User: The target is a DUF6894 family protein from Ancylobacter.

Target sequence: MPIYSFKWSGEELPTEVDLPDEHAAWSEAVMTLGQMLRELDGSFPTEGELEMEVQSETGATVGWISVKTGKGRPPSTHQE

Starting antibody Fv: VH: EVQLQESGPSLVKPSQTLSLTCSVTGDSGSYRYWSWIRKFPGNKLEYMGYIDYDGNPRYHPSLKSRISITRDTSKNQHYLQLSSVTTEDTATYYCANISLDYWGEGTLVTVSA VL: DIVLTQSPATLSVTPGDSVSLSCRASQSVSFFLHWYQQKSHESPRLLIKYAKRRESGIPSRFSGSGSGTDFTLSINSVETEDFGMYFCQQTFQFPVTFGGGTKLEIK

Predicted complex (target, then binder):
Amino acid sequence: MPIYSFKWSGEELPTEVDLPDEHAAWSEAVMTLGQMLRELDGSFPTEGELEMEVQSETGATVGWISVKTGKGRPPSTHQE
Amino acid sequence: EVQLQESGPSLVKPSQTLSLTCSVTGDSGSYRYWSWIRKFPGNKLEYMGYIDYDGNPRYHPSLKSRISITRDTSKNQHYLQLSSVTTEDTATYYCANISLDYWGEGTLVTVSA
Amino acid sequence: DIVLTQSPATLSVTPGDSVSLSCRASQSVSFFLHWYQQKSHESPRLLIKYAKRRESGIPSRFSGSGSGTDFTLSINSVETEDFGMYFCQQTFQFPVTFGGGTKLEIK
């Protein structure tokens, strides 16, 4: 069973997990992020960022998720 | 199933170098990181460091001047060397994967004159 | 270094009791706090990853809670196979550190 590594932007050590394919690895990443956000119970900073990267056993990036918070209106792309 | 086994001398004199081998068997070809941990008398655990798939280690800062972690991927082995040991280095030494869900059986190393 | 303080050091209970084990960090570790069990003559066993996520094969009587600096491992209706040492561990900041452990023993 392939090994996938998960690394959070605040965490110093990666986590290795046996998962059958990239789809399963991605689903695990999404579920873990959802759990984290729920358990912070509204304590996530009003200005902050959390990123998680999923890598295959060859070190290739399967994907990443970034959650960003900010004060005021969201930034406009290219209209300001 | 991945299995890890530590081997090396159980008694080391102060000022000598402690040298241990971790032998990995089973379905280990996909694991890219390997760790060393020690457990002192009194159940205190210390994460000593790891080595990645390219042979690049990362060490606990307090051990950095005395520790060397290396690997031989052709033998599925990783090695720990800890120089200038004192009686305070007496501990059970474990090897493990980076996620710390596979551990060796551990080997007690006593540092005594 | 982030210090993890576990309490109590020893917890004596009868099978069937429910218990809570505390782990307090000297500074925030966010949710990067993990729980391990180690029985006599066995290697440590990962129970809970990321504060609350139960690992595959771990009985539902084990649950984790908390974030930041205060974390709890709960065991609902302790069984005889649950007696042993419990350690928390953080992976937020290097060096990775462990708590001093809580011994769960039969009363």

Model: All structures and outcomes here are computed predictions, and none is an experimental measurement.

User: Numbering sequentially along each chain, what does VL F32L do in the first round?

Model: VL F32, in CDR-L1, rests against target W8 and E11. With leucine, computed binding goes down, so the starting design remains the template. No reliable pose emerges, though a flat ring may suit the tryptophan better in this setting.

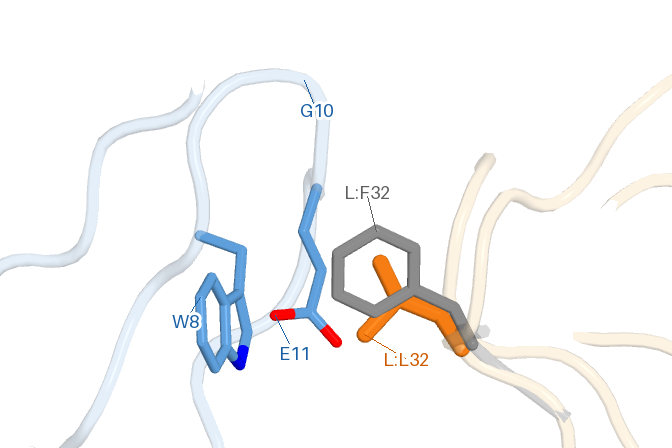
VL F32L near target W8, G10 and E11, with the old side chain gray, the new one orange and target residues blue. Here and below, any dashes link polar atoms that lie close in one sampled model; some don't hold up in repeat predictions, and the text doesn't count them.

User: What about VH R32I + VL Y50R + VL T91Y?

Model: VH R32 hydrogen-bonds with target E16 and E57, VL Y50 with target W8 and T15, and VL T91 with target E11 and E12. The combination underperforms in silico and is dropped. Its pose is too uncertain to single out a cause.

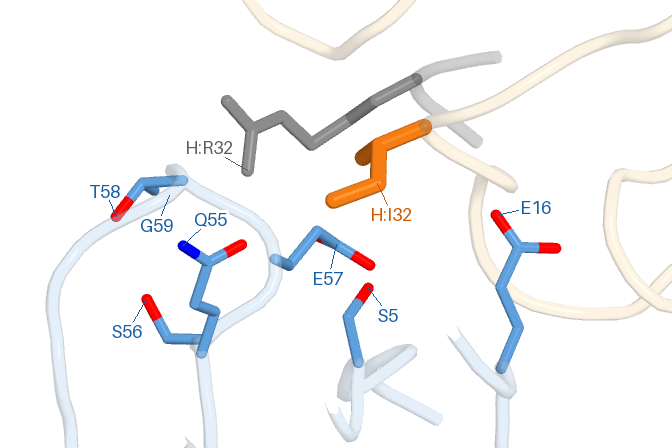
VH R32I near target E16, E57 and T58.

User: And VH Y31L + VH N97T?

Model: VH Y31 leans on target I3, while VH N97 grazes target E16. Computed binding stays about level, and the template stands. The leucine only brushes target I3 and E16, and the threonine makes no lasting contact, so neither original side chain seems essential.

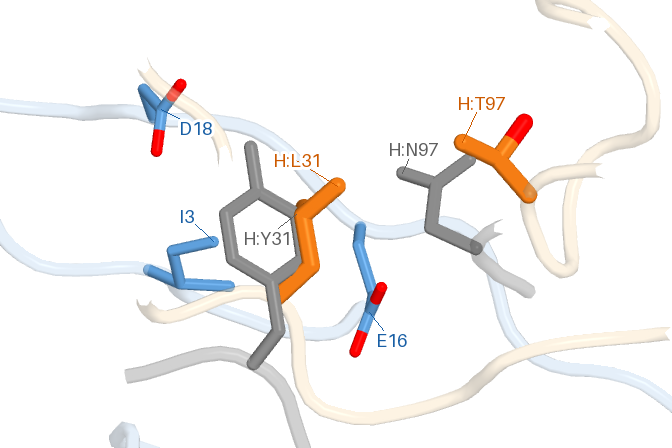
VH Y31L + VH N97T near target I3, E16 and D18.

User: How does VH S30R + VH L100R + VL T91G fare?

Model: VH S30 touches target I3 and hydrogen-bonds to E57, VH L100 has no stable contact, and VL T91 engages target E11 and E12. The modelled interface improves, making this the template.

VH R30 forms a salt bridge with target E57. VH R100 forms another with target D18 and bonds to the E16 backbone. VL G91 gives up target E11 but keeps the backbone bond to E12. Positive charges plausibly suit this acidic surface, but the gain belongs to the set.

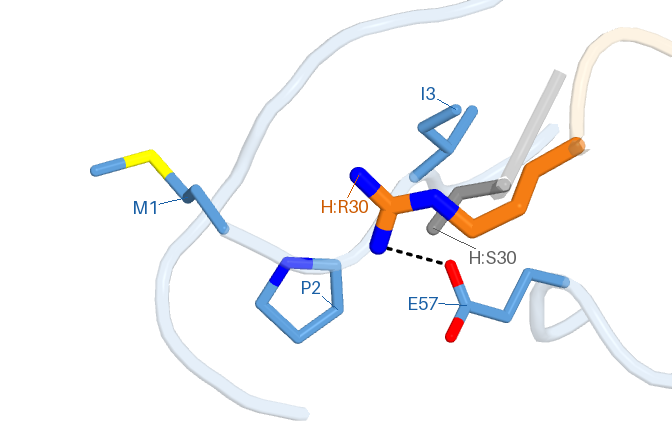
VH S30R near target M1, I3 and E57.

User: What if VH R30S is made alone?

Model: The arginine lies against target I3 and pairs with E57. Reverting it leaves computed binding essentially unchanged, and the template keeps R30. Serine holds no persistent contact, which suggests that this salt bridge adds little, perhaps because water competes for the charges.

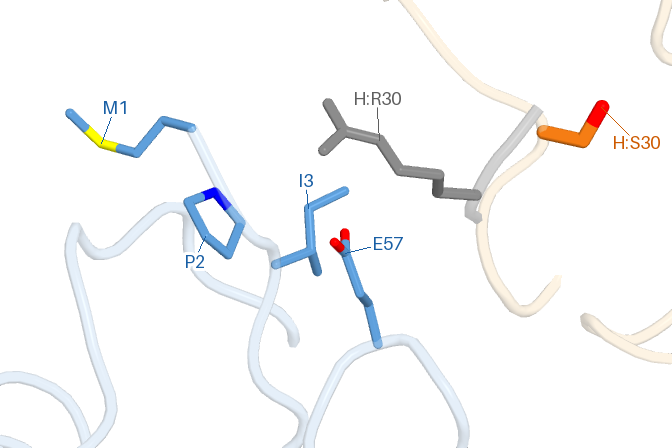
VH R30S near target M1, I3 and E57.

User: What happens with VL R53S?

Model: VL R53, in CDR-L2, makes a salt bridge with target E28. The modelled interface deteriorates, so arginine stays. Serine loses touch with the target, and the bond from VL K49 to target T15 also disappears. Serine is probably too short to reach the target's helix.

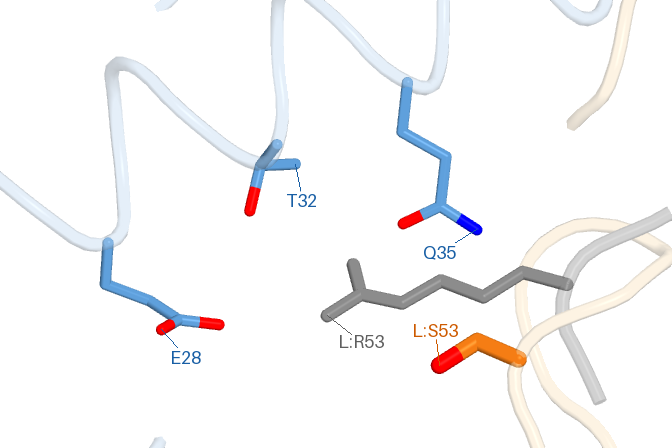
VL R53S near target E28, T32 and Q35.

User: And VL F92S?

Model: VL F92, in CDR-L3, only skims target G10 in the template. The mutant outperforms it in silico and takes its place. Serine sits lightly by target G10, E11 and E12, and VL F32 now settles against G10. Removing an underused ring may let the loops fit more closely.

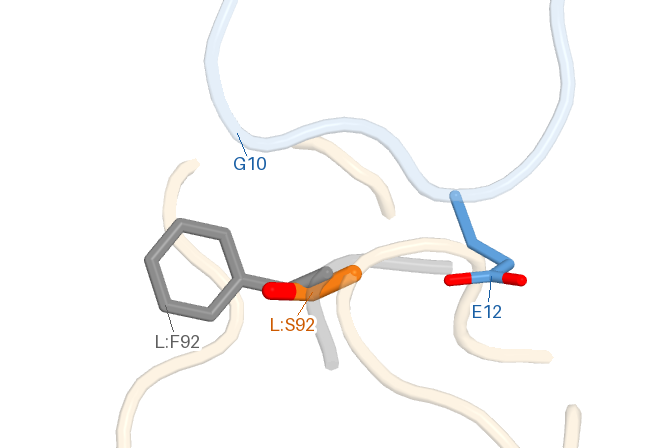
VL F92S near target G10 and E12.

User: What does VH R100F do?

Model: VH R100, in CDR-H3, contacts target I3 and E16 and pairs with D18. Computed binding hardly moves, and arginine is retained. Phenylalanine merely grazes target L13, but VH Y31 and Y33 pick up contacts with target E16, which may offset the loss.

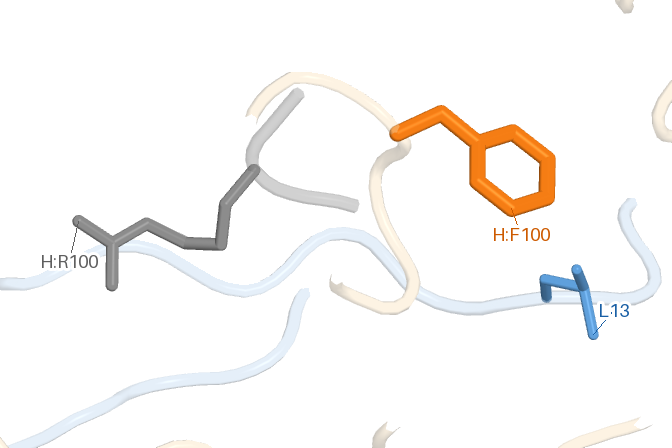
VH R100F near target L13, with the old binder laid onto the new pose.

User: How about VH R58K + VL R53F?

Model: VH R58 forms a salt bridge with target E12, and VL R53 now hydrogen-bonds to target T32. Computed binding goes up, and both mutations enter the template. Lysine preserves the bridge, while phenylalanine lies along target Q35, M36 and E39. A ring covering methionine and the nonpolar stems of its neighbours is a plausible source of the gain, though neither mutation is tested alone.

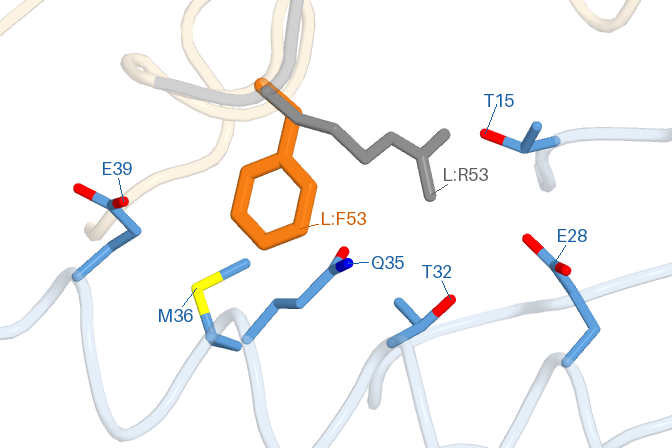
VL R53F near target T32, Q35, M36 and E39.

User: What follows from VL G91F?

Model: VL G91 meets the target through a backbone hydrogen bond with E12. The modelled interface deteriorates sharply, so glycine stays. The ring reaches target E11 and the E12 bond survives, but VH S99 loses its backbone bond to target E16, and VL K49 its bond to target T15. Bulk here probably pushes this stretch of the target out of position.

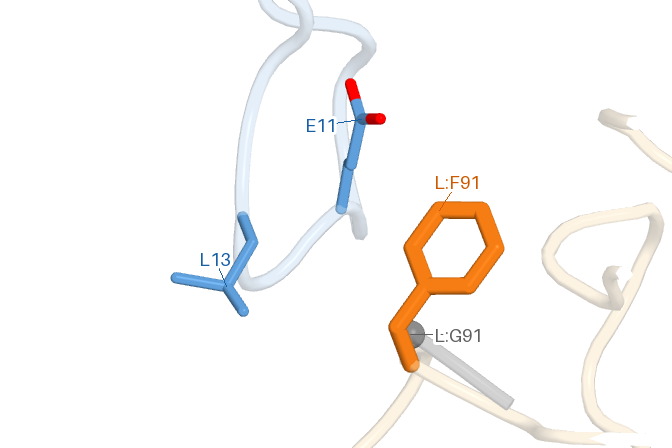
VL G91F near target E11 and L13.

User: And VL Y50A + VL F53I + VL F94Y?

Model: VL Y50 presses against target W8, E11 and M36 and hydrogen-bonds to E11 and T15. VL F53 covers target Q35, M36 and E39, and VL F94 touches target E12. This set underperforms by a wide margin in silico and is discarded.

Isoleucine keeps the helix contacts, but alanine scarcely reaches target M36, the new tyrosine only brushes E12, and VL F31 loses target W8. Stripping away the well-connected VL Y50 is the likeliest cause, although it is not isolated.

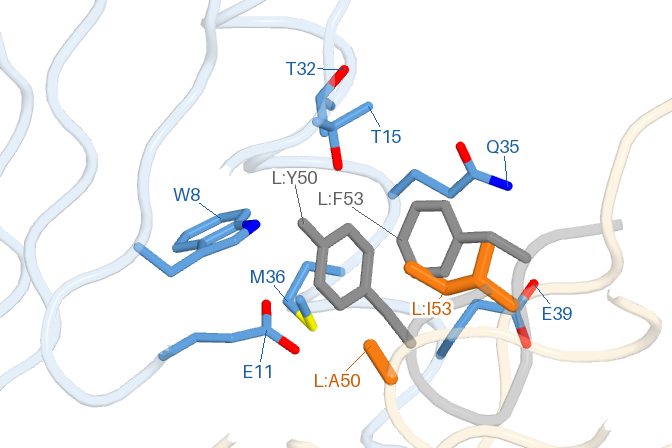
VL F53I + VL Y50A near target W8, E11, T15 and M36.

User: What about VH Y50I + VH S99G + VL F53L?

Model: VH Y50 bonds to target E12 and touches L13. VH S99 bonds to the backbone at target P14 and E16, and VL F53 sits on the helix. Computed binding goes down, leaving the template as it is.

Leucine maintains the helix contacts, isoleucine keeps only target L13, and glycine only the E16 backbone bond. VH Y33 and I98 also come away from target L13. Lost hydroxyl bonds and looser packing may both contribute.

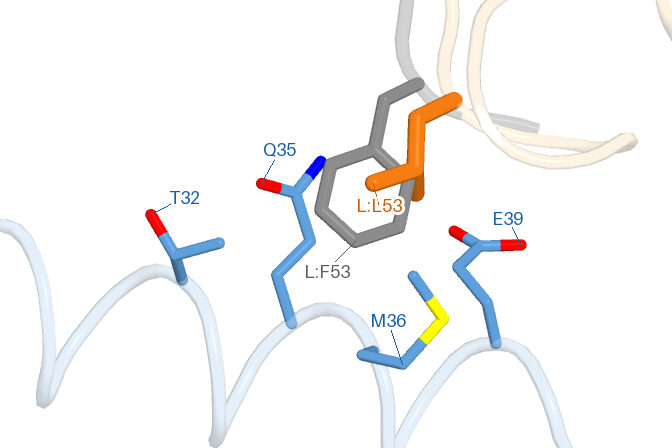
VL F53L near target Q35, M36 and E39.

User: How does VH Y31G + VH I98L + VH D101A turn out?

Model: VH Y31 contacts target I3, VH I98 contacts target L13, and VH D101 has no regular partner. The modelled interface improves, and this becomes the template.

Glycine just skims target I3 and E16, leucine keeps L13, and alanine stays clear. VH R32 and Y33 gain contacts with target E16, although VH D27 moves near the like-charged target D18. A roomier CDR-H1 or less negative charge could help, but their shares cannot be separated.

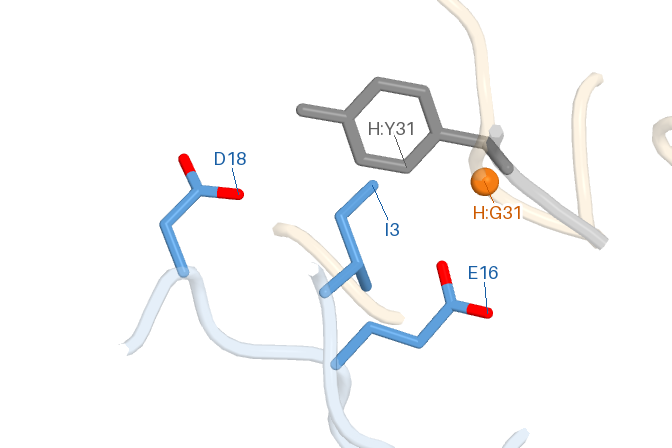
VH Y31G near target I3, E16 and D18.

User: And VH P57T + VL R54L + VL V96L?

Model: Of these, only VL V96 consistently touches the target, at L13. The variant performs on a par with the template in silico and is not adopted. VL L96 contacts target E12 instead, apparently an even trade, while the other two positions remain out of contact.

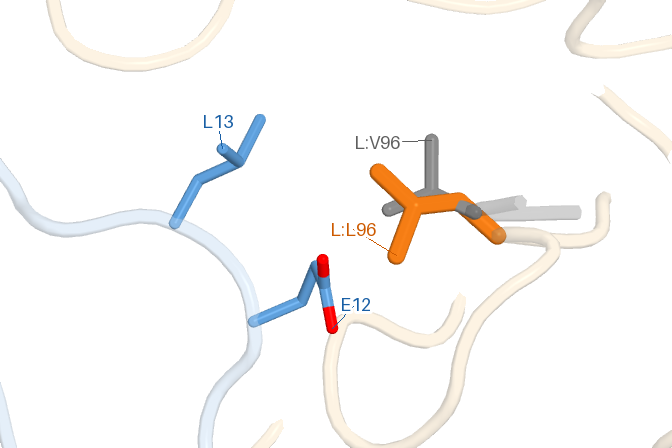
VL V96L near target E12 and L13.

User: What does VH R30S + VL F32L + VL S92N give?

Model: VH R30 engages target M1 and E57, VL F32 lies against target W8, G10 and E11, and VL S92 brushes target G10 and E12. Computed binding holds roughly steady, so the template stays.

Leucine keeps only target E11, and the serine and asparagine touch lightly. VH Y53 gains backbone contacts at target E57 and T58, possibly compensating. The cost of VL F32L therefore seems to depend on its surroundings.

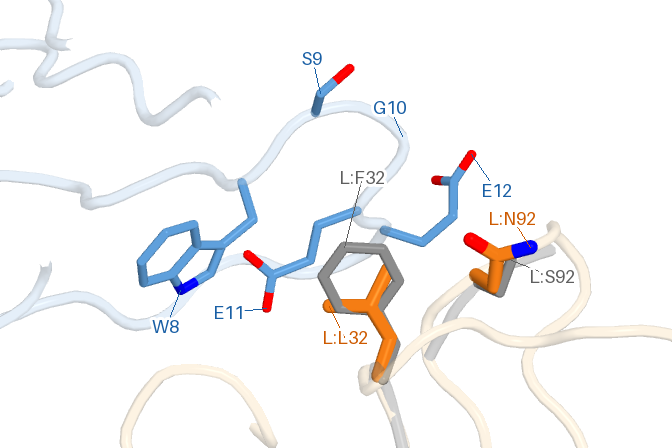
VL F32L + VL S92N near target W8, G10, E11 and E12.

User: What about VL V96L by itself?

Model: The valine, in CDR-L3, rests on target L13. The modelled interface is neither better nor worse, and valine stays. Leucine again shifts to target E12, suggesting that either aliphatic side chain fits.

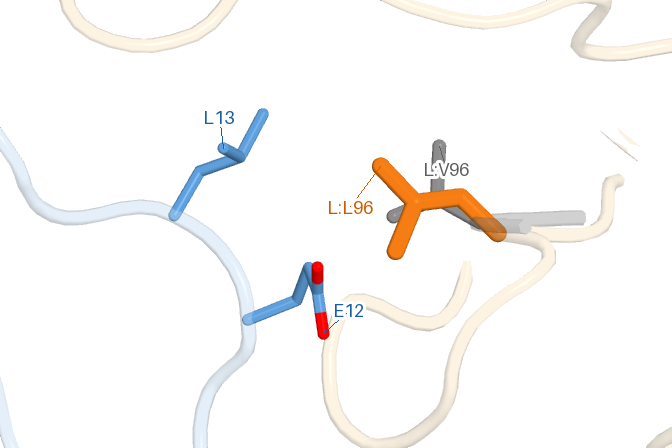
VL V96L beside target E12 and L13.

User: And VH N56D + VH P57T?

Model: Neither CDR-H2 residue has a lasting target contact. Computed binding is much the same, and the pair is not kept. The replacements also stay off the target, which probably explains the indifference.

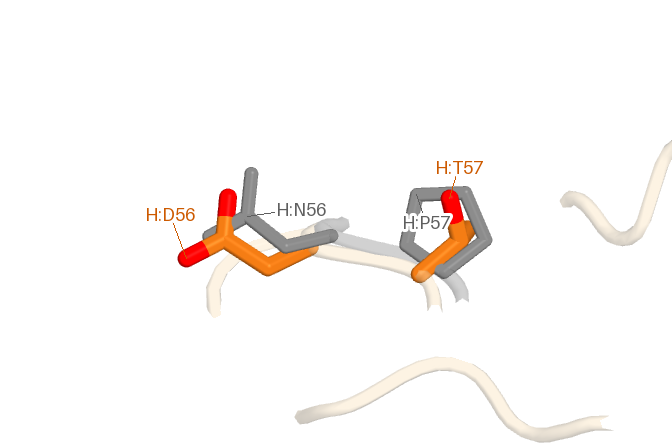
VH N56D + VH P57T, with no target residue close enough to draw.

User: Which design is best overall, and what does this target want?

Model: The best is the template formed by VH Y31G + VH I98L + VH D101A. It also carries VH S30R, R58K and L100R and VL R53F, T91G and F92S. Its modelled interface is confident, and its predicted binding is far better than the start's.

Best design: VH: EVQLQESGPSLVKPSQTLSLTCSVTGDSGRGRYWSWIRKFPGNKLEYMGYIDYDGNPKYHPSLKSRISITRDTSKNQHYLQLSSVTTEDTATYYCANLSRAYWGEGTLVTVSA VL: DIVLTQSPATLSVTPGDSVSLSCRASQSVSFFLHWYQQKSHESPRLLIKYAKFRESGIPSRFSGSGSGTDFTLSINSVETEDFGMYFCQQGSQFPVTFGGGTKLEIK

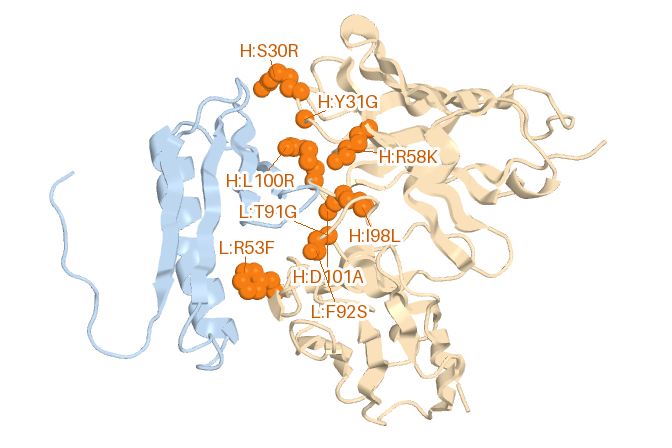
The whole final complex, with the target pale blue, the binder pale orange and side chains that differ from the start as orange spheres.

The predictions favor a close fit along target residues 8 to 16 and the nearby helix. Aromatics at VL 31, 32 and 50 surround target W8, with tyrosine at VL 50 also bonding to target E11 and T15. VL 53 suits a side chain long enough to reach the helix, phenylalanine in the best design.

Target L13 sits among VH Y33, Y47, Y50 and L98 and VL V96, favoring aromatic and aliphatic partners. VH S99 and VL G91 bond to the target's backbone, and a positive charge at VH 58 pairs with target E12. The arginines at VH 30 and 100 complement acidic target residues but are individually replaceable.

The predictions favor small residues at VL 91 and 92, and argue against a ring at VL 91, serine at VL 53 and, less certainly, losing the tyrosine at VL 50.